# Minibinder design against a helix-turn-helix domain-containing protein from Actinomycetes

Target sequence: MDRMARVPSPIAALVGSRIVARRKELGISAAELSRRSGVSAANISFYENGRSLMNIGSLLRIASALEIDPSVLLDGVQLAVTEQQEYRG

Starting design: PSRRRRRRIRRRRLLRVARLWLQYQRNYYRYNGGSGPPPPPPDDFEPVPSDDPELARLLDEIQREAQNPDNFDRLERLLDRLEAELDAEEAAD

The predicted pose of the binder on its target:
């Protein structure tokens, strides 16, 4: 069984979804995000799909290319486990 | 003085990002349940982009050491110390 598919990190998935949502808001492709940030397209794919964690340099470059503060991408990461277990009532 | 203040604000912002980033790393390892290998290191070695090369080197070291989760508590204490140094600089300003 694929380890990434079995135990996807809700944190990495959350951060990745924010990258995708923001670049779609800007109307740019993952390839264009790669060109703007200088981060390889393969690493962009890993980050967007929650398959790998960004290092600090990649985080800063991607956030700059997305024209947002890096903390926006990481907002609430300390609480993502709680979201999974929290009753939504 | 204004230049020093702006540099201090930028440093504080980067340290807060680094702390959130470390929590991001810690929570990733938590979901692996401690039963699997650590995530592979990123292929890129893009240095932290900053006009503050001393801070950039420290952040590069932090991200490298965070590949080993045994270092997380020590790295958080390092971030605490760096923030305290900024507080001391601000008080002296």

All structures and binding outcomes here are computer predictions, not measurements.

1. Y31N + P47D + L59W, made on the starting design as template, is far less likely to bind, by the model. In the template, Tyr31 rests on target Ser9, Pro10 and Val81, the backbone of Pro47 hydrogen-bonds to target Arg61, and Leu59 grazes target Ile56. The mutant cannot be placed reliably on the target, so no single mutation can be blamed.

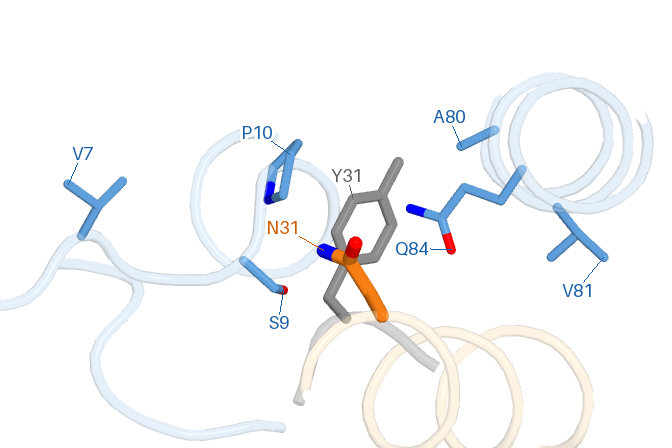
Y31N with target Ser9, Pro10 and Val81, showing the old side chain in gray, the new one in orange and target residues in blue. In every panel, a dashed line is a polar contact in that particular model; the text follows the consensus of the predictions, so the two can differ.

2. Y28H + R30M + Y31I is predicted to be harmless. In the binder's first helix, His28 keeps target Leu53 but gives up Ser9 and Ala12, and Ile31 holds only target Pro10. Met30 brushes target Val81, where arginine had no steady partner. This patch seems to tolerate smaller side chains, but the template stays.

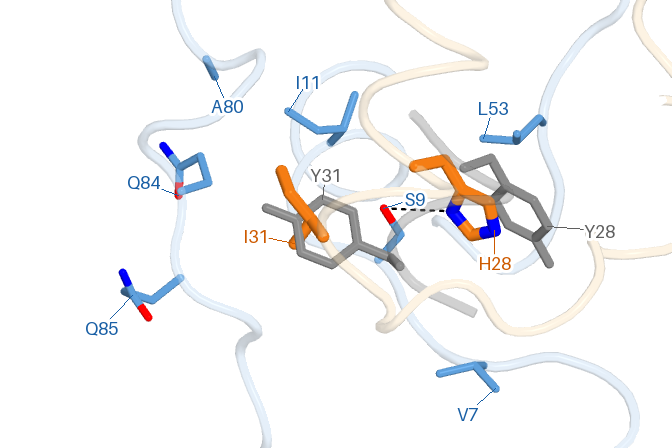
Y31I and Y28H with target Ser9, Ile11 and Leu53.

3. W21R + Y31L + P47D is expected to hurt badly. Trp21 had lain against target Asn55 and Ile56 and hydrogen-bonded to the Met54 backbone, and the mutant has no dependable bound structure. Trading that broad ring for a flexible, charged chain is a plausible cause. So is P47D, shared with mutant 1, which frees a rigid loop position, but neither is tested alone.

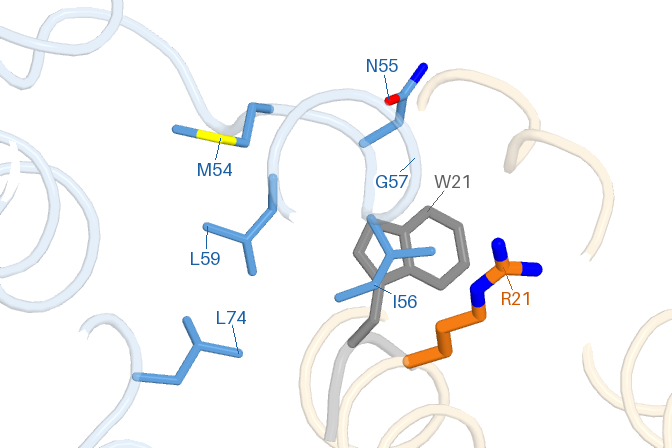
W21R with target Met54, Asn55 and Ile56.

4. Q25W makes the design more likely to bind, by the model. Gln25, in the first helix, hardly reached target Leu53 and Met54, whereas tryptophan lies on Leu53 and hydrogen-bonds to the Met54 backbone. Binder Trp21, Tyr24 and Pro42 also pick up target Leu59, Met54 and Asn43, respectively. The larger side chain probably helps by reaching this target loop. The mutant becomes the template.

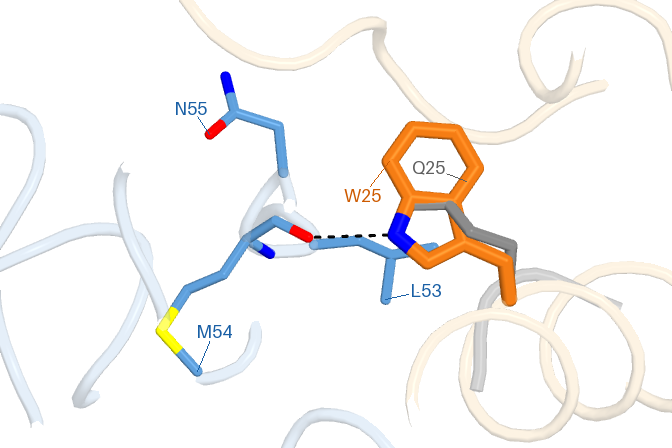
Q25W with target Leu53, Met54 and Asn55.

5. R13F + L20F + P41Y is predicted to be very harmful. Phe13 packs against target Pro70 but cannot pair with Asp69, which Arg13 lightly touched. Leu20 sat among target Ser71, Leu74 and Val77, while Phe20 keeps only Leu74. Tyr41, in the loop, is as peripheral as the proline was. Binder Trp21 loses target Leu59, and Tyr24 loses target Met54. New rings may seat the first helix poorly, though the mutations are not separated.

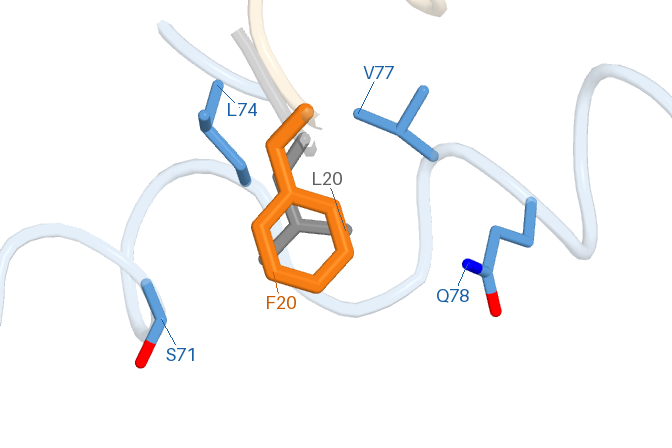
L20F with target Ser71, Leu74 and Val77.

6. P39Q + E46G leaves predicted binding about where it was. Binder position 39 only skims target Ser52 with either residue. Glu46 forms a salt bridge to target Arg61 in the starting design but scarcely meets it in this template, which may be why glycine costs so little. Neighboring Phe45 also settles onto target Gly38 and Arg61. The template is kept.

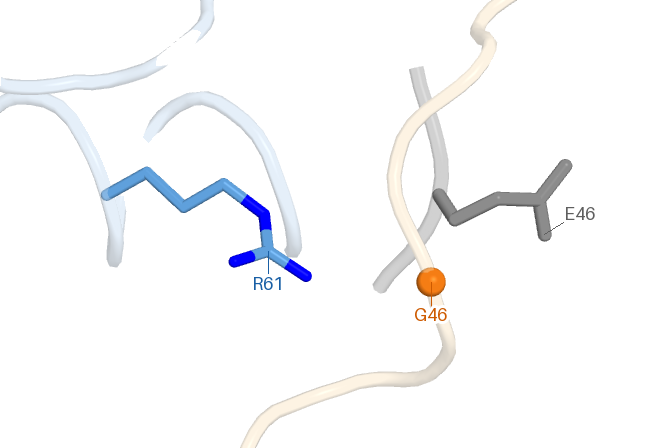
E46G with target Arg61.

7. With Q63P, the design is much less likely to bind, by the model. Gln63, in the binder's second helix, packs on target Asn55 and Ile56 and hydrogen-bonds to the backbone of Ile56 and Gly57. Proline retains only the Ile56 packing, and binder Trp21 and Gln23 lose target Leu59 and Gln78. Because proline lacks the backbone NH that a helix needs, distortion of the helix is a likely explanation.

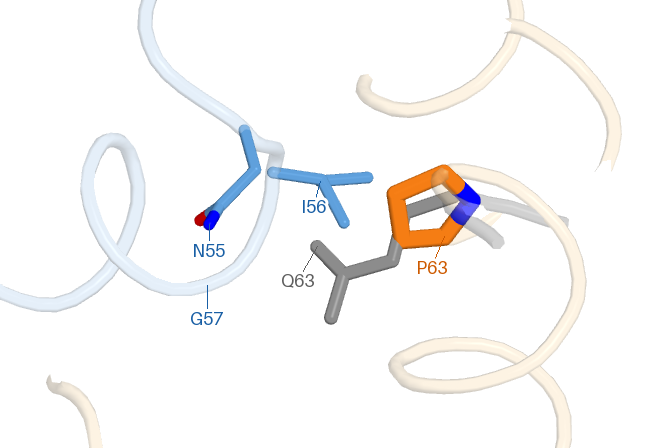
Q63P with target Asn55, Ile56 and Gly57.

8. R30Q is expected neither to help nor to hurt. Arg30 just reaches target Val81, and glutamine makes similarly faint contact with Val81 and Gln85. At this rim of the interface the positive charge appears to matter little, and the template stands.

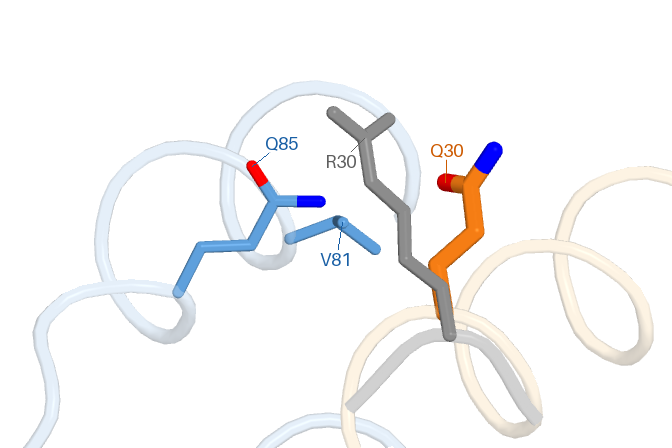
R30Q with target Val81 and Gln85.

9. V17I has no clear effect on predicted binding. Both branched, nonpolar side chains sit on target Pro70, so the extra carbon finds no new partner for the first helix. Binder Val48 slips off target Leu60 without evident cost. The template keeps valine.

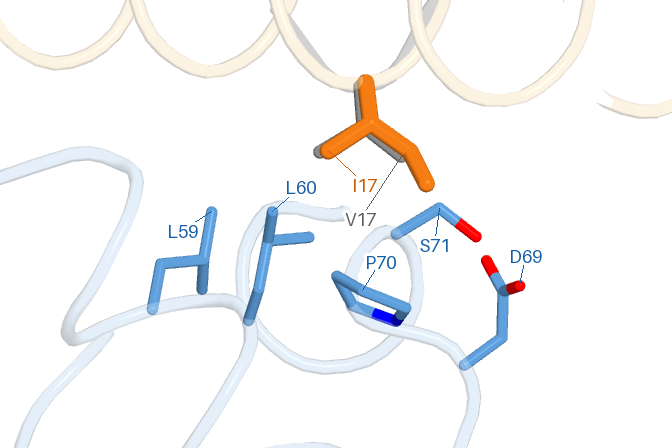
V17I with target Leu60, Asp69 and Pro70.

10. W25R + P42E + Q63D is predicted to be helpful. Arg25 still packs on target Leu53, presumably through its long carbon chain, but lacks tryptophan's bond to Met54. Pro42 lay on target Asn43 and Phe46, whereas Glu42 hydrogen-bonds to Ser40, packs on Ala42 and bonds to Asn43 through its backbone. Asp63 keeps glutamine's contacts except the bond to target Gly57. Binder Pro37, Pro38 and Pro40 now engage target Leu53, Ser52 and Asn43, so a better-seated loop may explain the gain, although no mutation can take sole credit. This is the new template.

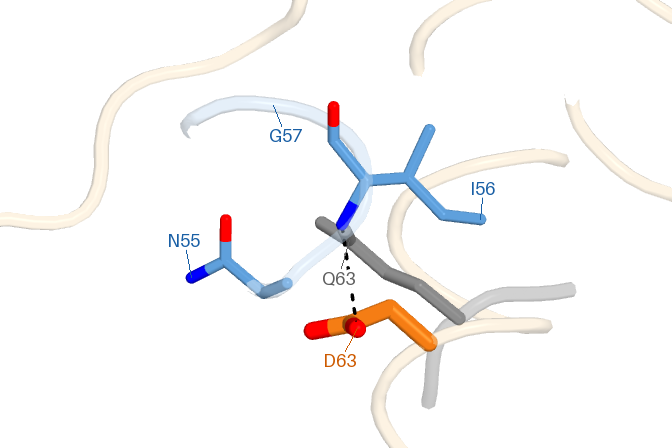
Q63D with target Asn55, Ile56 and Gly57.

11. P41H is about as likely to bind as the template, by the model, and is not kept. Pro41 covers target Ala42, Asn43 and Phe46. Histidine packs only on Ala42 and makes a backbone hydrogen bond to Asn43, while binder Glu42 loses its hydrogen bonds and Pro40 leaves target Asn43. The loop seems able to exchange one set of contacts for another.

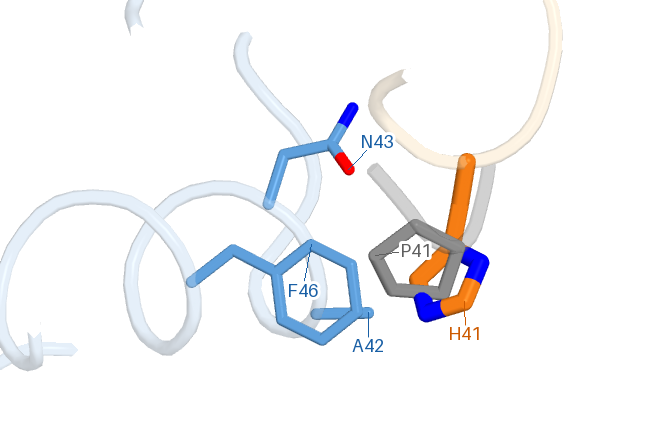
P41H with target Ala42, Asn43 and Phe46.

12. For E42S, the prediction is essentially unchanged. Serine gives up glutamate's hydrogen bond to target Ser40 and its packing on Ala42, but preserves the backbone bond to Asn43. This suggests that the loop's path matters more here than the acidic side chain. Glu42 stays in the template.

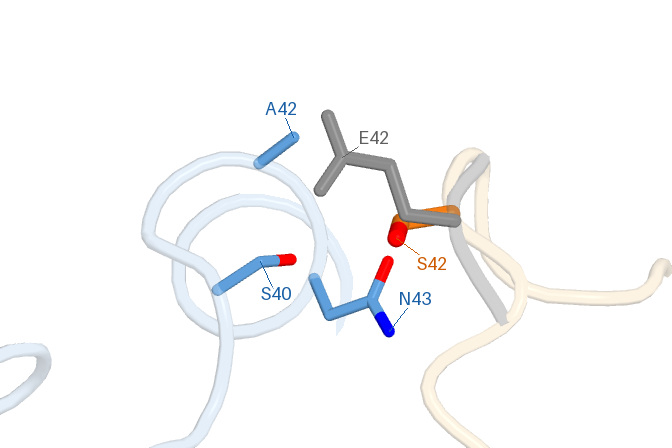
E42S with target Ser40, Ala42 and Asn43.

13. R30E + F45S + V48Y is predicted to be harmless but no improvement. Glu30 grazes target Val81 and Gln85, and Ser45 grazes target Asn55, where the old residues had no lasting contact. In the loop, Val48 touched both target Ile56 and Leu60, while Tyr48 reaches only Leu60, and binder Pro49 comes off target Arg61. The bigger ring apparently adds nothing, and the template is retained.

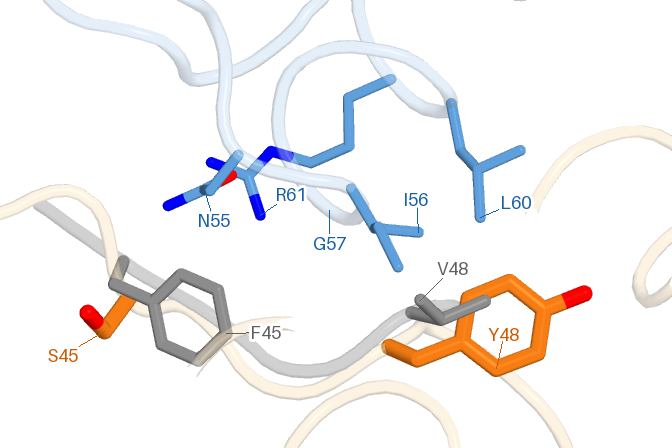
V48Y and F45S with target Asn55, Ile56 and Leu60.

14. Y31F makes little predicted difference and is not carried forward. Phenylalanine keeps tyrosine's packing on target Pro10 and adds Ser9, so the hydroxyl looks dispensable. Elsewhere, binder Asn27 gains target Val81, Leu20 loses target Gln78, and Asp63 loses its bond to the target Ile56 backbone.

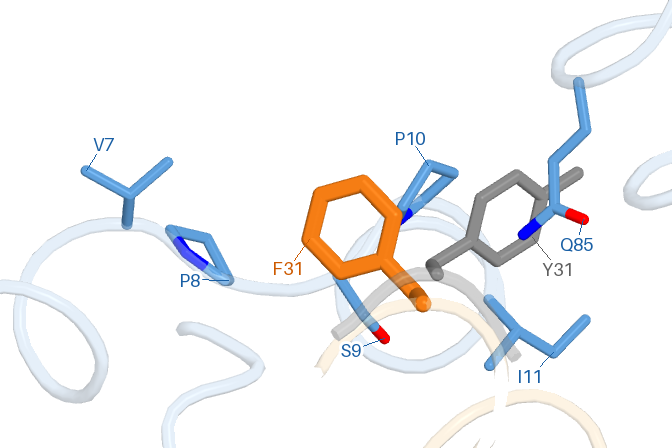
Y31F with target Ser9, Pro10 and Ile11.

15. Y31E + D63Q is expected to help. Where Tyr31 only leaned on target Pro10, glutamate packs on Pro10 and Ile11 and hydrogen-bonds to Ser9 and the Ile11 backbone. These residues lie at the start of a target helix, where free backbone NH groups suit a carboxylate. The restored Gln63 packs on target Asn55 and Ile56 without aspartate's hydrogen bond. The contacts point to Glu31 as the likelier contributor, but it is not tested alone. Both mutations enter the template.

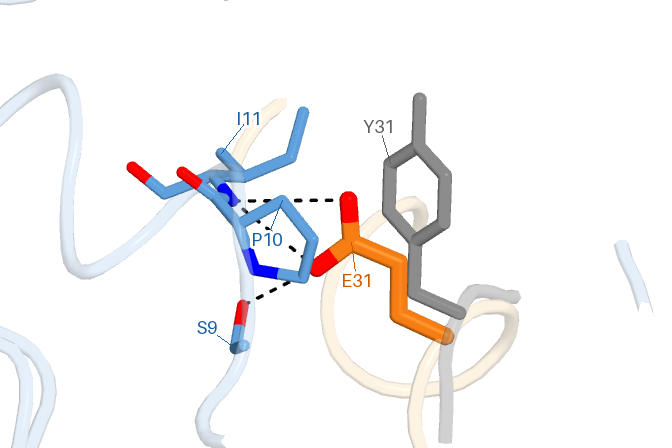
Y31E with target Ser9, Pro10 and Ile11.

16. Y24A + P39Q + D43Q is, by the model, roughly as likely to bind as the template. Tyr24 spans the nonpolar target residues Val15, Leu53, Leu74 and Val77, and alanine keeps only Val77. Gln39 and Gln43 merely brush target Phe46 and Asn43. Binder Arg13 loses its salt bridge to target Asp69, while Pro38, Pro40 and Glu42 gain contacts in the loop. Those gains may compensate, but the contacts do not really explain why losing so large a ring costs so little. The template stays.

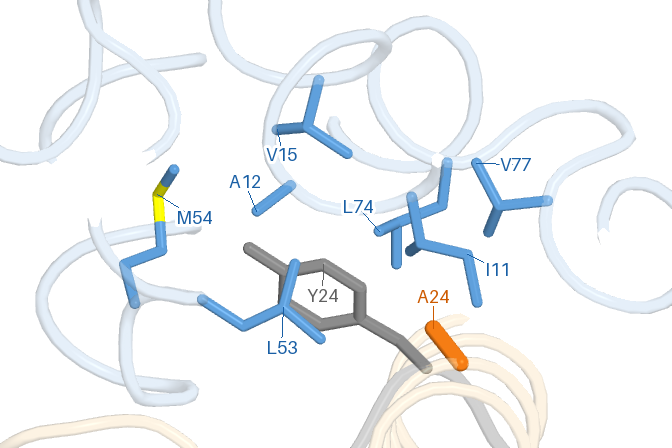
Y24A with target Val15, Leu53, Leu74 and Val77.

17. P39Q + F45D is predicted to be neutral. Before and after, binder position 39 skims target Phe46 and Ser52, and position 45 skims target Asn55. Binder Asp44 gains a hydrogen bond to target Ser58, and Tyr24 loses target Val77. Both mutated loop positions seem too loosely engaged for their chemistry to count, and the template is unchanged.

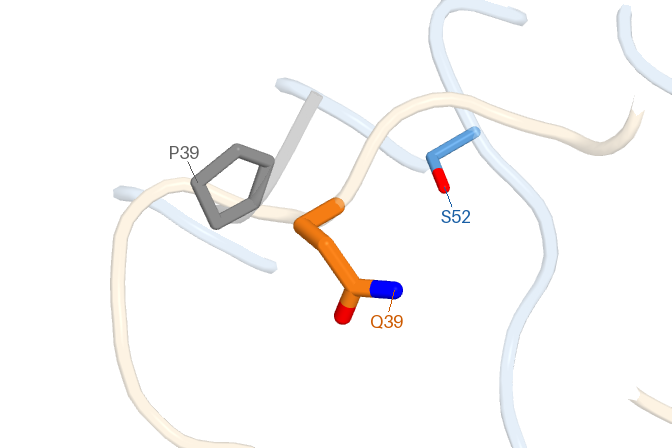
P39Q with target Ser52.

18. L14I + N27H + N32Y is expected to hurt. Leu14 packs on target Leu60, which isoleucine hardly reaches. His27 keeps asparagine's contact with target Ile11, and Tyr32 lies on target Ser9 and Pro10, where Asn32 only grazed Ser9. Meanwhile, binder Pro37 and Pro38 release target Leu53 and Ser52, and Tyr28 leaves target Ala12. Either the weaker Leu60 contact or a loop displaced by Tyr32 could be responsible. The mutant is dropped.

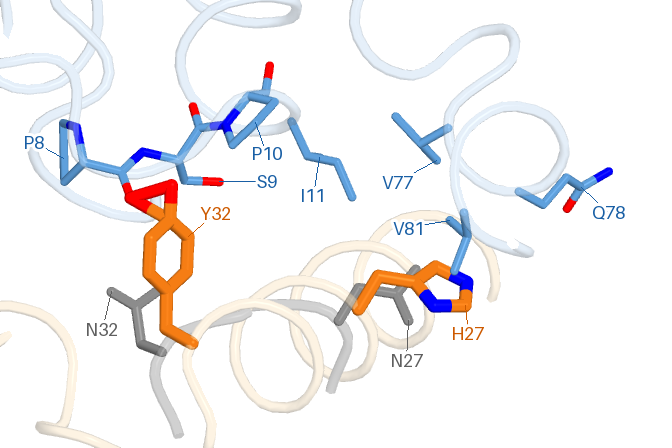
N27H and N32Y with target Ser9, Pro10 and Ile11.

The best design overall is mutant 15, which differs from the start by Q25R + Y31E + P42E. By the model, it is far more likely to bind than the starting design, and its interface is predicted with confidence.

Final design: PSRRRRRRIRRRRLLRVARLWLQYRRNYYRENGGSGPPPPPEDDFEPVPSDDPELARLLDEIQREAQNPDNFDRLERLLDRLEAELDAEEAAD

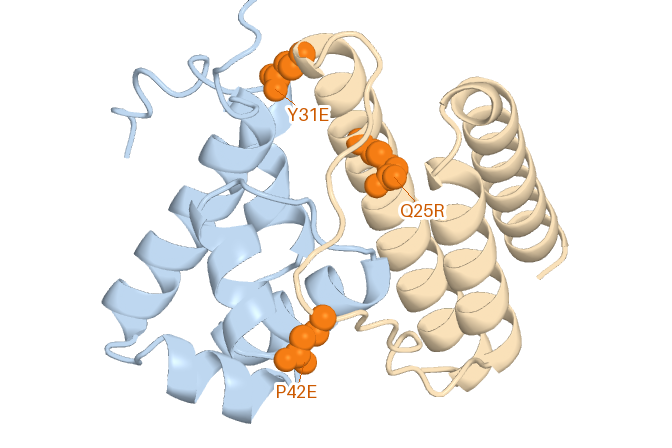
The whole final complex, with the target in pale blue, the binder in pale orange and side chains that differ from the start as orange spheres.

The predictions favor a binder that lays a helix across the target's nonpolar surface, with aliphatic Leu14, Val17 and Leu20 on target Leu60, Pro70 and Leu74, and Arg13 facing target Asp69. Trp21 supplies a ring against target Asn55 and Ile56 and a hydrogen bond to the Met54 backbone. Position 25 does well with a side chain long enough to reach target Leu53, such as tryptophan or arginine. Glutamate at position 31 appears to suit the helix start at target Ser9 to Ile11. Tyr24 and Tyr28 cover further surface, although mutants with smaller residues there hold their predicted binding.

The binder's loop follows target Ser52, Ala42, Asn43 and Arg61, largely through proline packing and backbone hydrogen bonds. Positions 39, 41, 42, 45, 46 and 48 accept substitutions, as does position 30 on the helix rim. Position 63 takes glutamine or aspartate against target Asn55 and Ile56.

The clearest thing to avoid is proline at position 63. The predictions also disfavor, though only in combinations, replacing Trp21 or Pro47 with charged residues, shortening the reach of Leu14, and adding aromatic rings at positions 13, 20 or 32.